Biochemist: The starting design is an antibody Fv against the Halobacterial output domain-containing protein from Halobacteria.

Target: MASADDDTEAVVFESAFDPTDGPVSLRVVEAVATFYEVESTDIDPLYSVIDSDALDALFDPSRTGRRLKGVVTFQYENVAVSVNGDGTIRLSDPA

Starting design: VH: EVQLQESGPSLVKPSQTLSLTCSVTGDSITSGFWNWIRKFPGNKLEYMGYIFSEGSTKYNPSLESRISITRDTSKNQYYLQLNSVTTEDTATYFCARIGIRGSITYWGQGTTLTVSS VL: QAVVTQESALTTSPGETVTLTCRSSTGAVTGGNYANWVQEKPDHLFTGLIGGTSNRIPGVPARFSGSLIGDKAALTITGAQTEDEAIYFCALWYSFLWVFGGGTKLTVL

Predicted complex (target, then binder):
């Protein structure tokens, strides 16, 4: 609902994901590849910067018993990546 | 086969708002980075900013108080608005599609705008 | 903001190899700056040559190549031709924005 807050100006790309529809780590790679207009195989694997299995487990409702209520943020491929439990992946300027 | 064509006035008075249109054929503006660049007398290029596939924008900080880039996806056009122009805004204005990592680059022919009283 | 510096002018001859460079005021140019090279011919005809440091744009002659050399991005023309006489700009990507260099005027005699 707060789509017009000040943080919107810093976000350069946003995509939705369904945490019940496959691993979020794949969706992160796809979002970054789409942003750079390259194939997923043309960017570094996510596990080179974060434990991608842990990320997937954290957002998998069948493993946690419920939807994550927070945000995980990390640097990847020269962007700041934000994965939100509300089902959004946001890319922004690196810190 | 992607083509970009700038259109708009060739003369604008100081303190007015410059408005330019980029008409795109051969690709949809709902995908990729759609840029505005200007070339000053003396061959200096200045990157002005972009509008990206979901409509998000990023502007050169030197212009941020005056610039707006918008689009109309139904017309496959994107637009430049520059407020409160001065003679220092006299330049040839280009629209361009420039990918970051990919080998995608298309430039328009440019449109010359003079700011003069 | 970062300043991108290029040679103001270079002269070469048909058949020679010439290298144009692109330097960043912030330090070494890396692959993360995604150096982009464009050619300008009269009247305001801009043609993309290289993106992402070394990726030749489709249709660009093979004599054009891009690379990193030392701390700089470089455009190399192997076997320059008279039609290569033009102004060459590089652009470097910083924090989601491009910064253009001042351009190199290449003369082919």
């Amino acid at each position: 609902m707060a789509s017009a807050d000040d943080d919107t100006e810093a976000v350069v790309f946003e995509s939705a994901f369904d945490p019940t529809d496959g691993p979020v780590s794949l969706r992160v790679v796809e979002a970054v590849a789409t942003f750079y207009e390259v194939e997923s195989t043309d960017i570094d694997p996510l596990y080179s910067v974060i434990d991608s299995d842990a990320l997937d487990a954290l957002f998998d409702p069948s493993r946690t018993g419920r939807r994550l209520k927070g945000v995980v943020t990390f640097q990847y491929e020269n962007v700041a990546v934000s994965v939100n439990g509300d089902g959004t992946i946001r890319l922004s300027d690196p810190a | 086969e992607v083509q970009l064509q700038e259109s708009g006035p060739s003369l604008v008075k100081p303190s007015q708002t410059l408005s330019l249109t980029c008409s795109v054929t051969g690709d949809s503006i709902t995908s990729g980075f759609w840029n505005w660049i200007r070339k000053f007398p003396g061959n200096k290029l200045e990157y002005m900013g972009y509008i990206f596939s979901e409509g998000s924008t990023k502007y050169n900080p030197s212009l941020e108080s005056r610039i707006s880039i918008t689009r109309d996806t139904s017309k496959n056009q994107y637009y430049l608005q520059l407020n409160s122009v001065t003679t220092e805004d006299t330049a040839t204005y280009f629209c361009a599609r420039i990918g970051i990592r990919g080998s995608i680059t298309y430039w328009g022919q440019g449109t010359t705008l003079t700011v003069s009283s | 903001q970062a300043v991108v510096t290029q040679e103001s002018a270079l002269t070469t001859s048909p058949g020679e190899t010439v290298t144009l460079t692109c330097r960043s005021s912030t330090g070494a140019v890396t692959g993360g700056n995604y150096a982009n090279w464009v050619q300008e011919k009269p009247d305001h005809l801009f043609t993309g040559l290289i993106g992402g440091t070394s990726n030749r744009i489709p249709g660009v002659p093979a004599r054009f190549s891009g690379s990193l050399i030392g701390d700089k991005a470089a455009l190399t023309i192997t076997g320059a031709q008279t039609e290569d006489e033009a102004i060459y700009f590089c652009a470097l990507w910083y924090s989601f924005l491009w910064v253009f260099g001042g351009g190199t005027k290449l003369t082919v005699l």

How does it sit on the target?

Structural biologist: The structures and binding changes here are all predictions, not measurements. With each chain numbered sequentially, VH F33, F52 and I100 and VL F96 gather around the target's helical F35, while VH I100, VH R101 and VL Y34 meet its neighbour Y36. VH CDR-H2 lies against target strand residues V12 and F13. VH K58, R97 and R101 form salt bridges with target D93, E37 and E77, respectively.

Biochemist: In the first trial, does VH F33S with VL Y34G damage the interface?

Structural biologist: Yes, predicted binding suffers greatly. VH F33 rests on target F35, and VL Y34 lies against target Y36 and hydrogen-bonds to N78. The variant has no reliable pose. Removing both rings plausibly strips away packing, though their effects can't be separated. The starting design remains the running best.

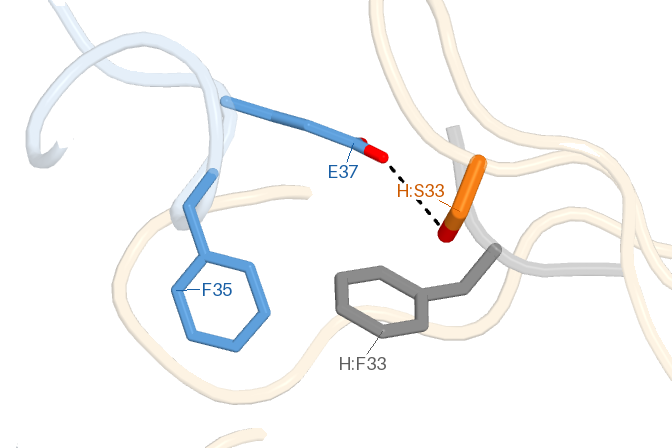
VH F33S is shown with the old side chain in gray, the new one in orange, and target F35 and E37 in blue. Only one of the repeated predictions is pictured each time, with dashes for its possible hydrogen bonds; the description keeps to bonds found in a majority of the models.

Biochemist: What is expected of VH G99Y relative to the running best?

Structural biologist: Binding is predicted to improve greatly, so the mutation is kept. The CDR-H3 glycine only grazes target E37, whereas tyrosine packs against it. That added surface may outweigh the loss of a hydrogen bond from VH S56 to the target's V12 backbone.

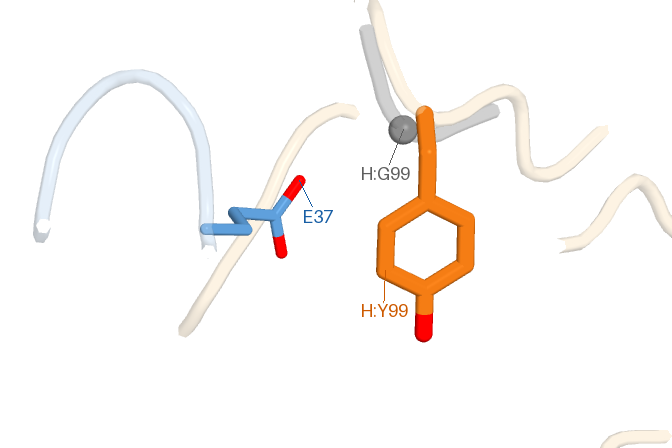
VH G99Y is shown beside target E37.

Biochemist: Would VL Y34H with VL F96G make binding worse or better?

Structural biologist: Better, by prediction, and both carry forward. Histidine keeps the packing against target Y36 but lacks the hydrogen bond that tyrosine makes to it in the running best. VL F96 contacts target V12, F35, V79, S92 and D93, while glycine merely brushes V12. The pose shifts, however: VL W93 settles onto target V12 and F35, VH K58 hydrogen-bonds to the target's E9 backbone, and VH F52 leaves target F35. Removing one bulky ring may let another take over that hydrophobic patch.

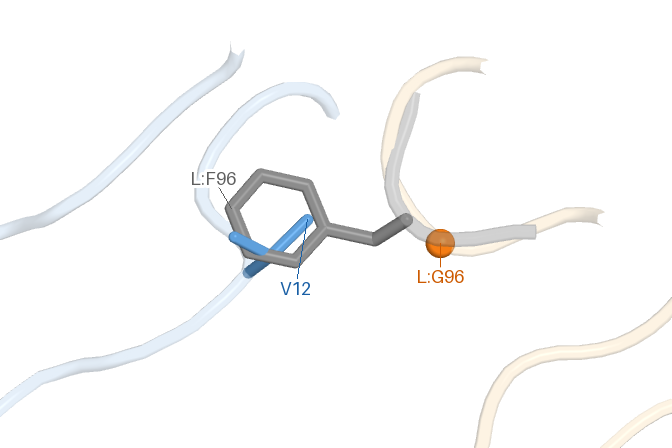
VL F96G is shown near target V12, with the old binder laid onto the new pose.

Biochemist: Does combining VH Y99F, VL G32Y and VL W93N harm the interface?

Structural biologist: Yes, modelled binding falls sharply, and no dependable pose emerges. VH Y99 loses its hydroxyl beside target E37, and VL G32, which skims target N78, D93 and P94, gains a large ring. VL W93 both covers target V12 and F35 and hydrogen-bonds to D93. Asparagine seems too small and polar to do both jobs, but any of the three mutations could contribute.

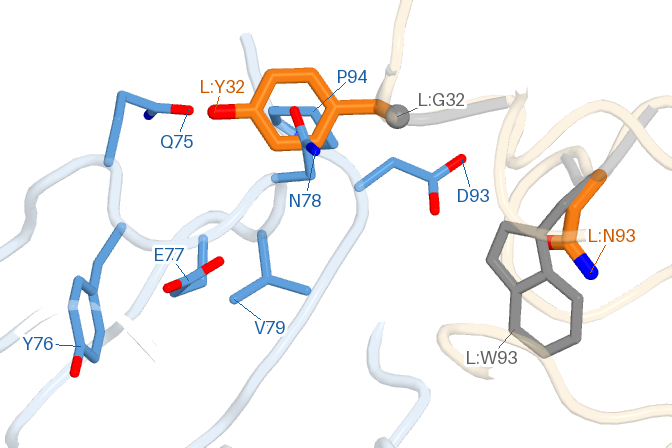
VL G32Y and W93N are shown near target N78, V79, D93 and P94, with the variant laid onto the earlier pose.

Biochemist: How should VL H34L compare with the running best?

Structural biologist: Its predicted binding is far weaker. Histidine lies against target Y36, and the leucine variant can't be placed with confidence. Since tyrosine also packs here, this CDR-L1 site may prefer a flat ring with a polar edge to a branched aliphatic group.

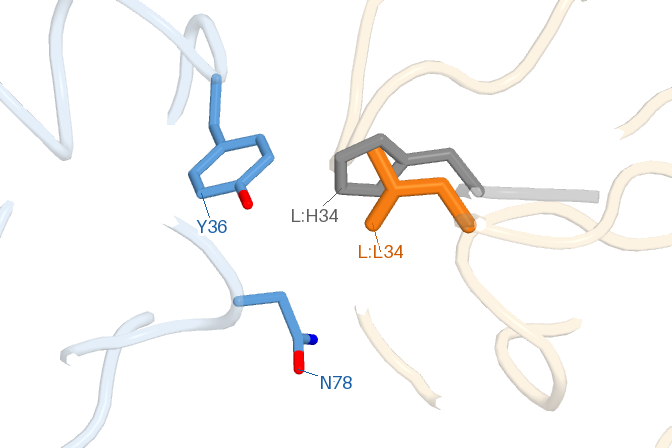
VL H34L is shown with target Y36 and N78.

Biochemist: Would VH G32R with VH I100W help or hurt?

Structural biologist: It is expected to hurt badly. VH G32 lightly touches target E37, and VH I100 nestles against target F35 and Y36. Arginine might seem suited to the nearby glutamate, but either larger side chain could crowd the interface. Without a trustworthy pose, that remains a guess.

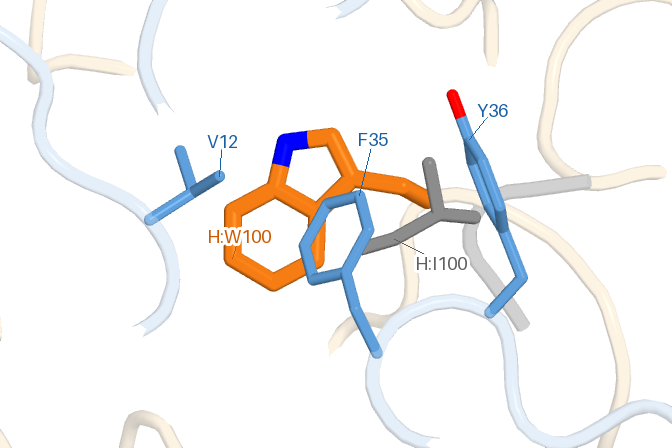
VH I100W is shown with target V12, F35 and Y36.

Biochemist: Is the interface damaged by VH G32M with VH F33Y?

Structural biologist: Yes, severely in the prediction, which leaves the pose unresolved. Methionine adds bulk near target E37, and tyrosine adds a hydroxyl to the ring resting on target F35. Burying a hydroxyl without a partner is costly, but either CDR-H1 mutation could be responsible.

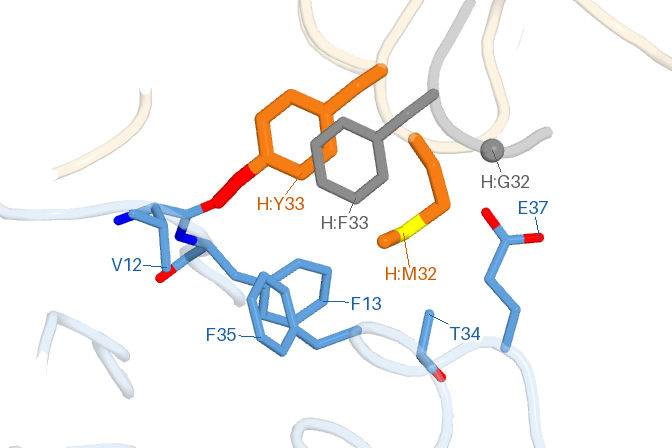
VH F33Y and G32M are shown with target V12, F13, T34, F35 and E37.

Biochemist: What is the outlook for VH F33Q with VL Y94P and VL G96S?

Structural biologist: Binding is computed to be much poorer, with no settled pose. Glutamine removes the aromatic surface against target F35. VL Y94 and G96 make only glancing contact with target D93 and V12, respectively, but adding proline and replacing glycine could both reshape CDR-L3.

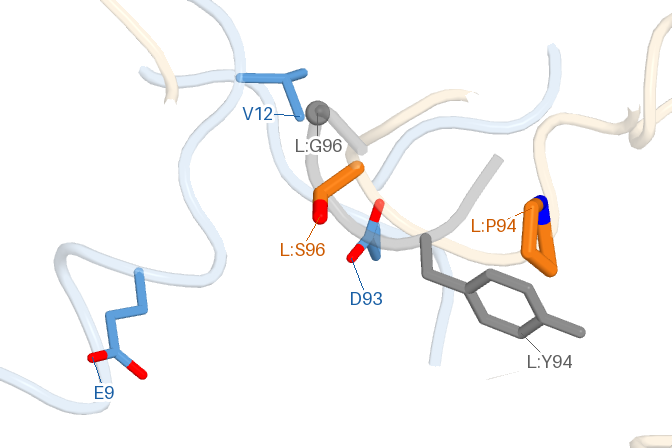
VL G96S and Y94P are shown with target E9, V12 and D93.

Biochemist: Would VH G32N alone be better or worse?

Structural biologist: Far worse, the prediction says. Glycine hardly touches target E37 and the variant's placement is uncertain, so contacts don't explain it. Perhaps the loop needs glycine's small size or backbone freedom, which would also fit the arginine and methionine trials.

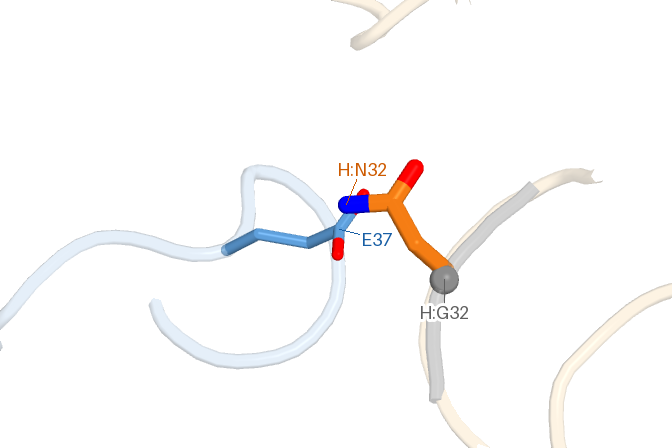
VH G32N is shown near target E37, with the variant laid onto the earlier pose.

Biochemist: Does VH Y99P with VH R101K weaken the interface?

Structural biologist: Yes, predicted binding drops steeply, although the local contacts survive. Proline still packs against target E37, and lysine keeps both the contact with target Y36 and the salt bridge to E77. Elsewhere, VL W93 loses its hydrogen bond to target D93. That may contribute, as might a stiffer CDR-H3, but the contacts explain little of so large a drop.

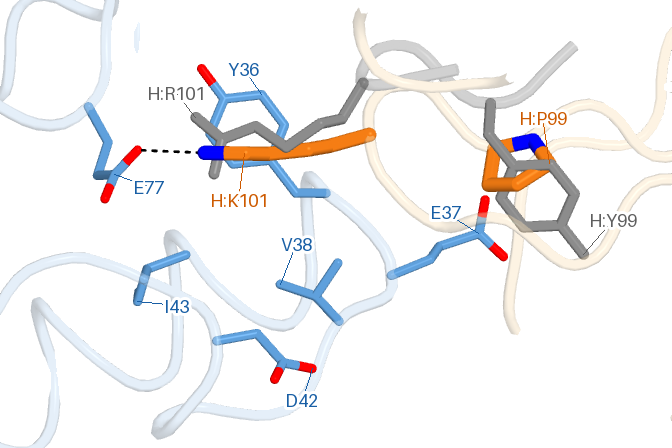
VH R101K and Y99P are shown with target Y36, E37 and E77.

Biochemist: How do VH G32T, VH R101T and VL S95G together measure up to the running best?

Structural biologist: Expected binding is greatly impaired, and the pose is unclear. The glycine near target E37 is replaced again. Threonine can't reproduce VH R101's salt bridge to target E77 and has less reach toward Y36. VL S95 hydrogen-bonds to target D93 through both backbone and side chain, and glycine lacks that hydroxyl. Each is a plausible cost.

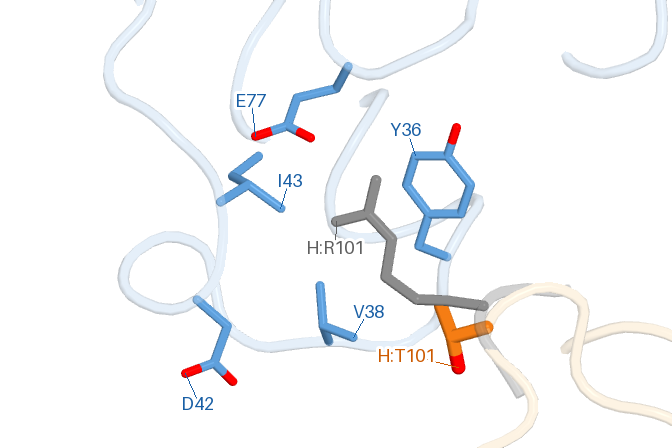
VH R101T is shown near target Y36, D42, I43 and E77, with the variant laid onto the earlier pose.

Biochemist: Would VH F52I, VH R97Y and VL Y94F make a worse binder or a better one?

Structural biologist: A much worse one, as modelled, with no convincing pose. VH F52 gives up its ring against target F13, and VH R97 loses the charge that pairs with target E37. Those seem likelier causes than the change at VL Y94, which scarcely meets target D93.

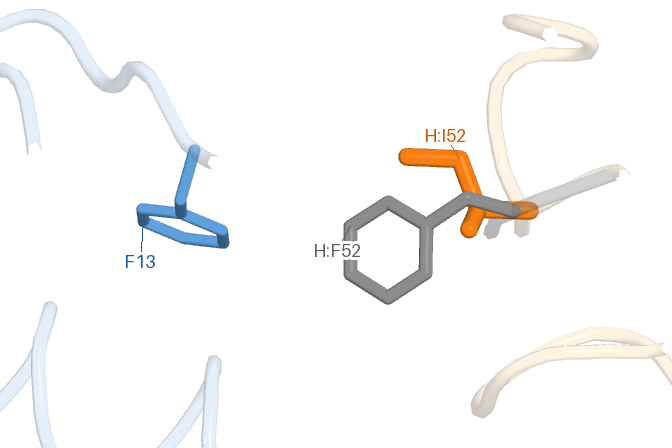
VH F52I is shown beside target F13, with the variant laid onto the earlier pose.

Biochemist: Does VH F52I with VL S95Y cost the interface anything?

Structural biologist: Yes, a great deal of predicted binding. Isoleucine fails to hold phenylalanine's contact with target F13. Tyrosine leans on target D93 in place of serine's hydrogen bonds, and VL W93 loses its bond to that aspartate too. For a carboxylate, packing is probably a poor substitute for hydrogen-bond donors.

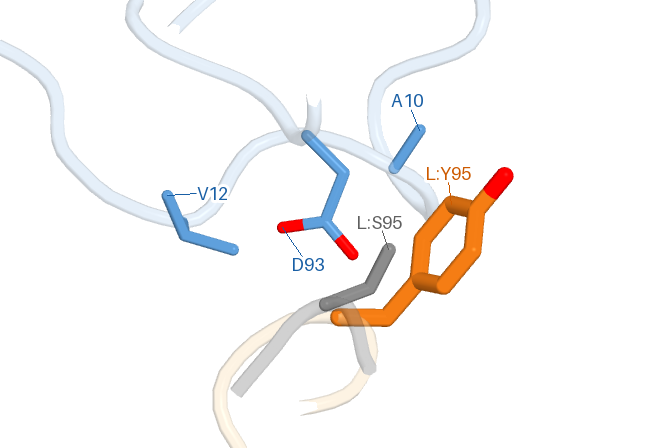
VL S95Y is shown with target A10, V12 and D93.

Biochemist: What is expected from VH Y99G, I100V and I104K together?

Structural biologist: Improved binding is predicted, and all three join the running best. Glycine gives up most of the contact with target E37, while valine keeps isoleucine's packing against target F35 and Y36. VH I104 has no stable target contact, but lysine just reaches E37, and VH S103 gains a hydrogen bond to that glutamate's backbone. This bond and the nearby positive charge may compensate for the previously helpful tyrosine, though no single mutation can be credited.

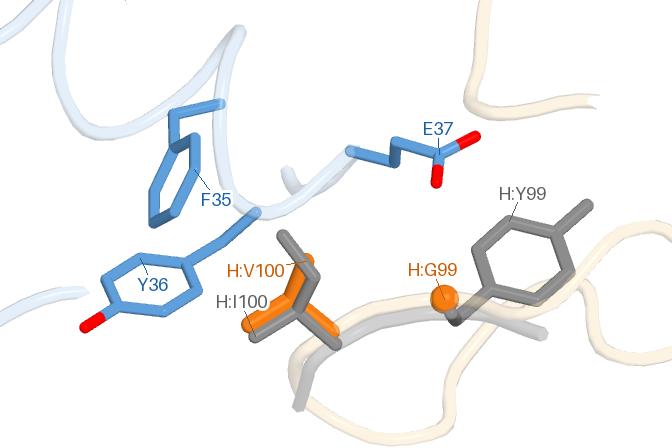
VH I100V and Y99G are shown with target F35, Y36 and E37.

Biochemist: Would VH F52I, VH K104E and VL G31N leave binding better or worse?

Structural biologist: Far worse, by prediction, so none is kept. Isoleucine again loses target F13, and VL N31 lacks glycine's faint contact with target N78. VH E104 packs against target E37, bringing like charges together, which probably adds repulsion.

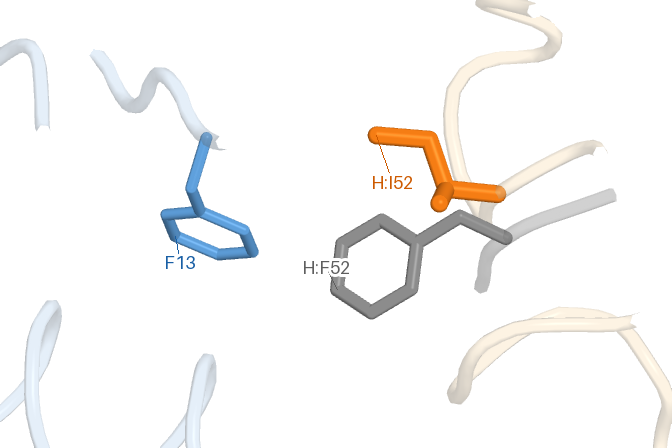
VH F52I is shown with target F13.

Biochemist: Which design is best overall?

Structural biologist: The one carrying VH I100V and I104K with VL Y34H and F96G, and with VH position 99 back at glycine. It is predicted to bind far better than the start, with a confidently modelled interface.

Final design: VH: EVQLQESGPSLVKPSQTLSLTCSVTGDSITSGFWNWIRKFPGNKLEYMGYIFSEGSTKYNPSLESRISITRDTSKNQYYLQLNSVTTEDTATYFCARIGVRGSKTYWGQGTTLTVSS VL: QAVVTQESALTTSPGETVTLTCRSSTGAVTGGNHANWVQEKPDHLFTGLIGGTSNRIPGVPARFSGSLIGDKAALTITGAQTEDEAIYFCALWYSGLWVFGGGTKLTVL

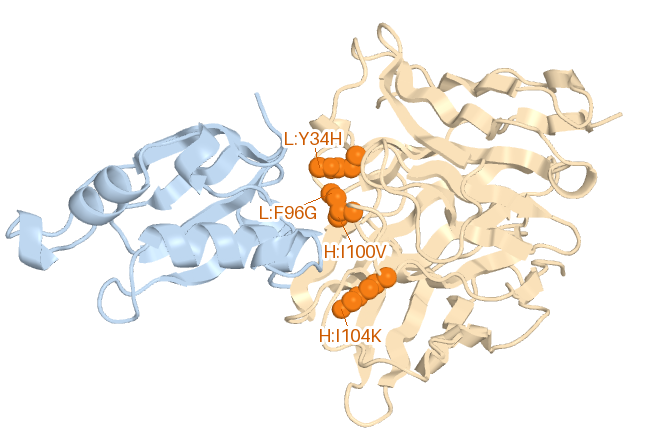
The final complex is shown with the target in pale blue, the binder in pale orange, and side chains that differ from the start as orange spheres.

Biochemist: So what does this target want from a binder?

Structural biologist: The predictions favor hydrophobic cover for target F35 and Y36, supplied by rings at VH F33, VL H34 and VL W93 and a compact aliphatic side chain at VH position 100. They also favor an aromatic VH F52 against target F13.

Around that core, the target's acidic residues suit positive charges and hydrogen-bond donors: VH R97 for E37, VH R101 for E77, and VL W93 and S95 for D93. VH K58 and S103 add bonds to the target backbone.

The clearest things to avoid are leucine at VL position 34 and asparagine in place of VH G32, where every replacement tried accompanies a large predicted loss. Combined mutations also argue, less directly, against extra bulk at VH position 100, negative charge near target E37, and losing the donors to target D93. Finally, the predictions can favor a small residue, as with VL G96, when a neighbouring ring takes over the packing.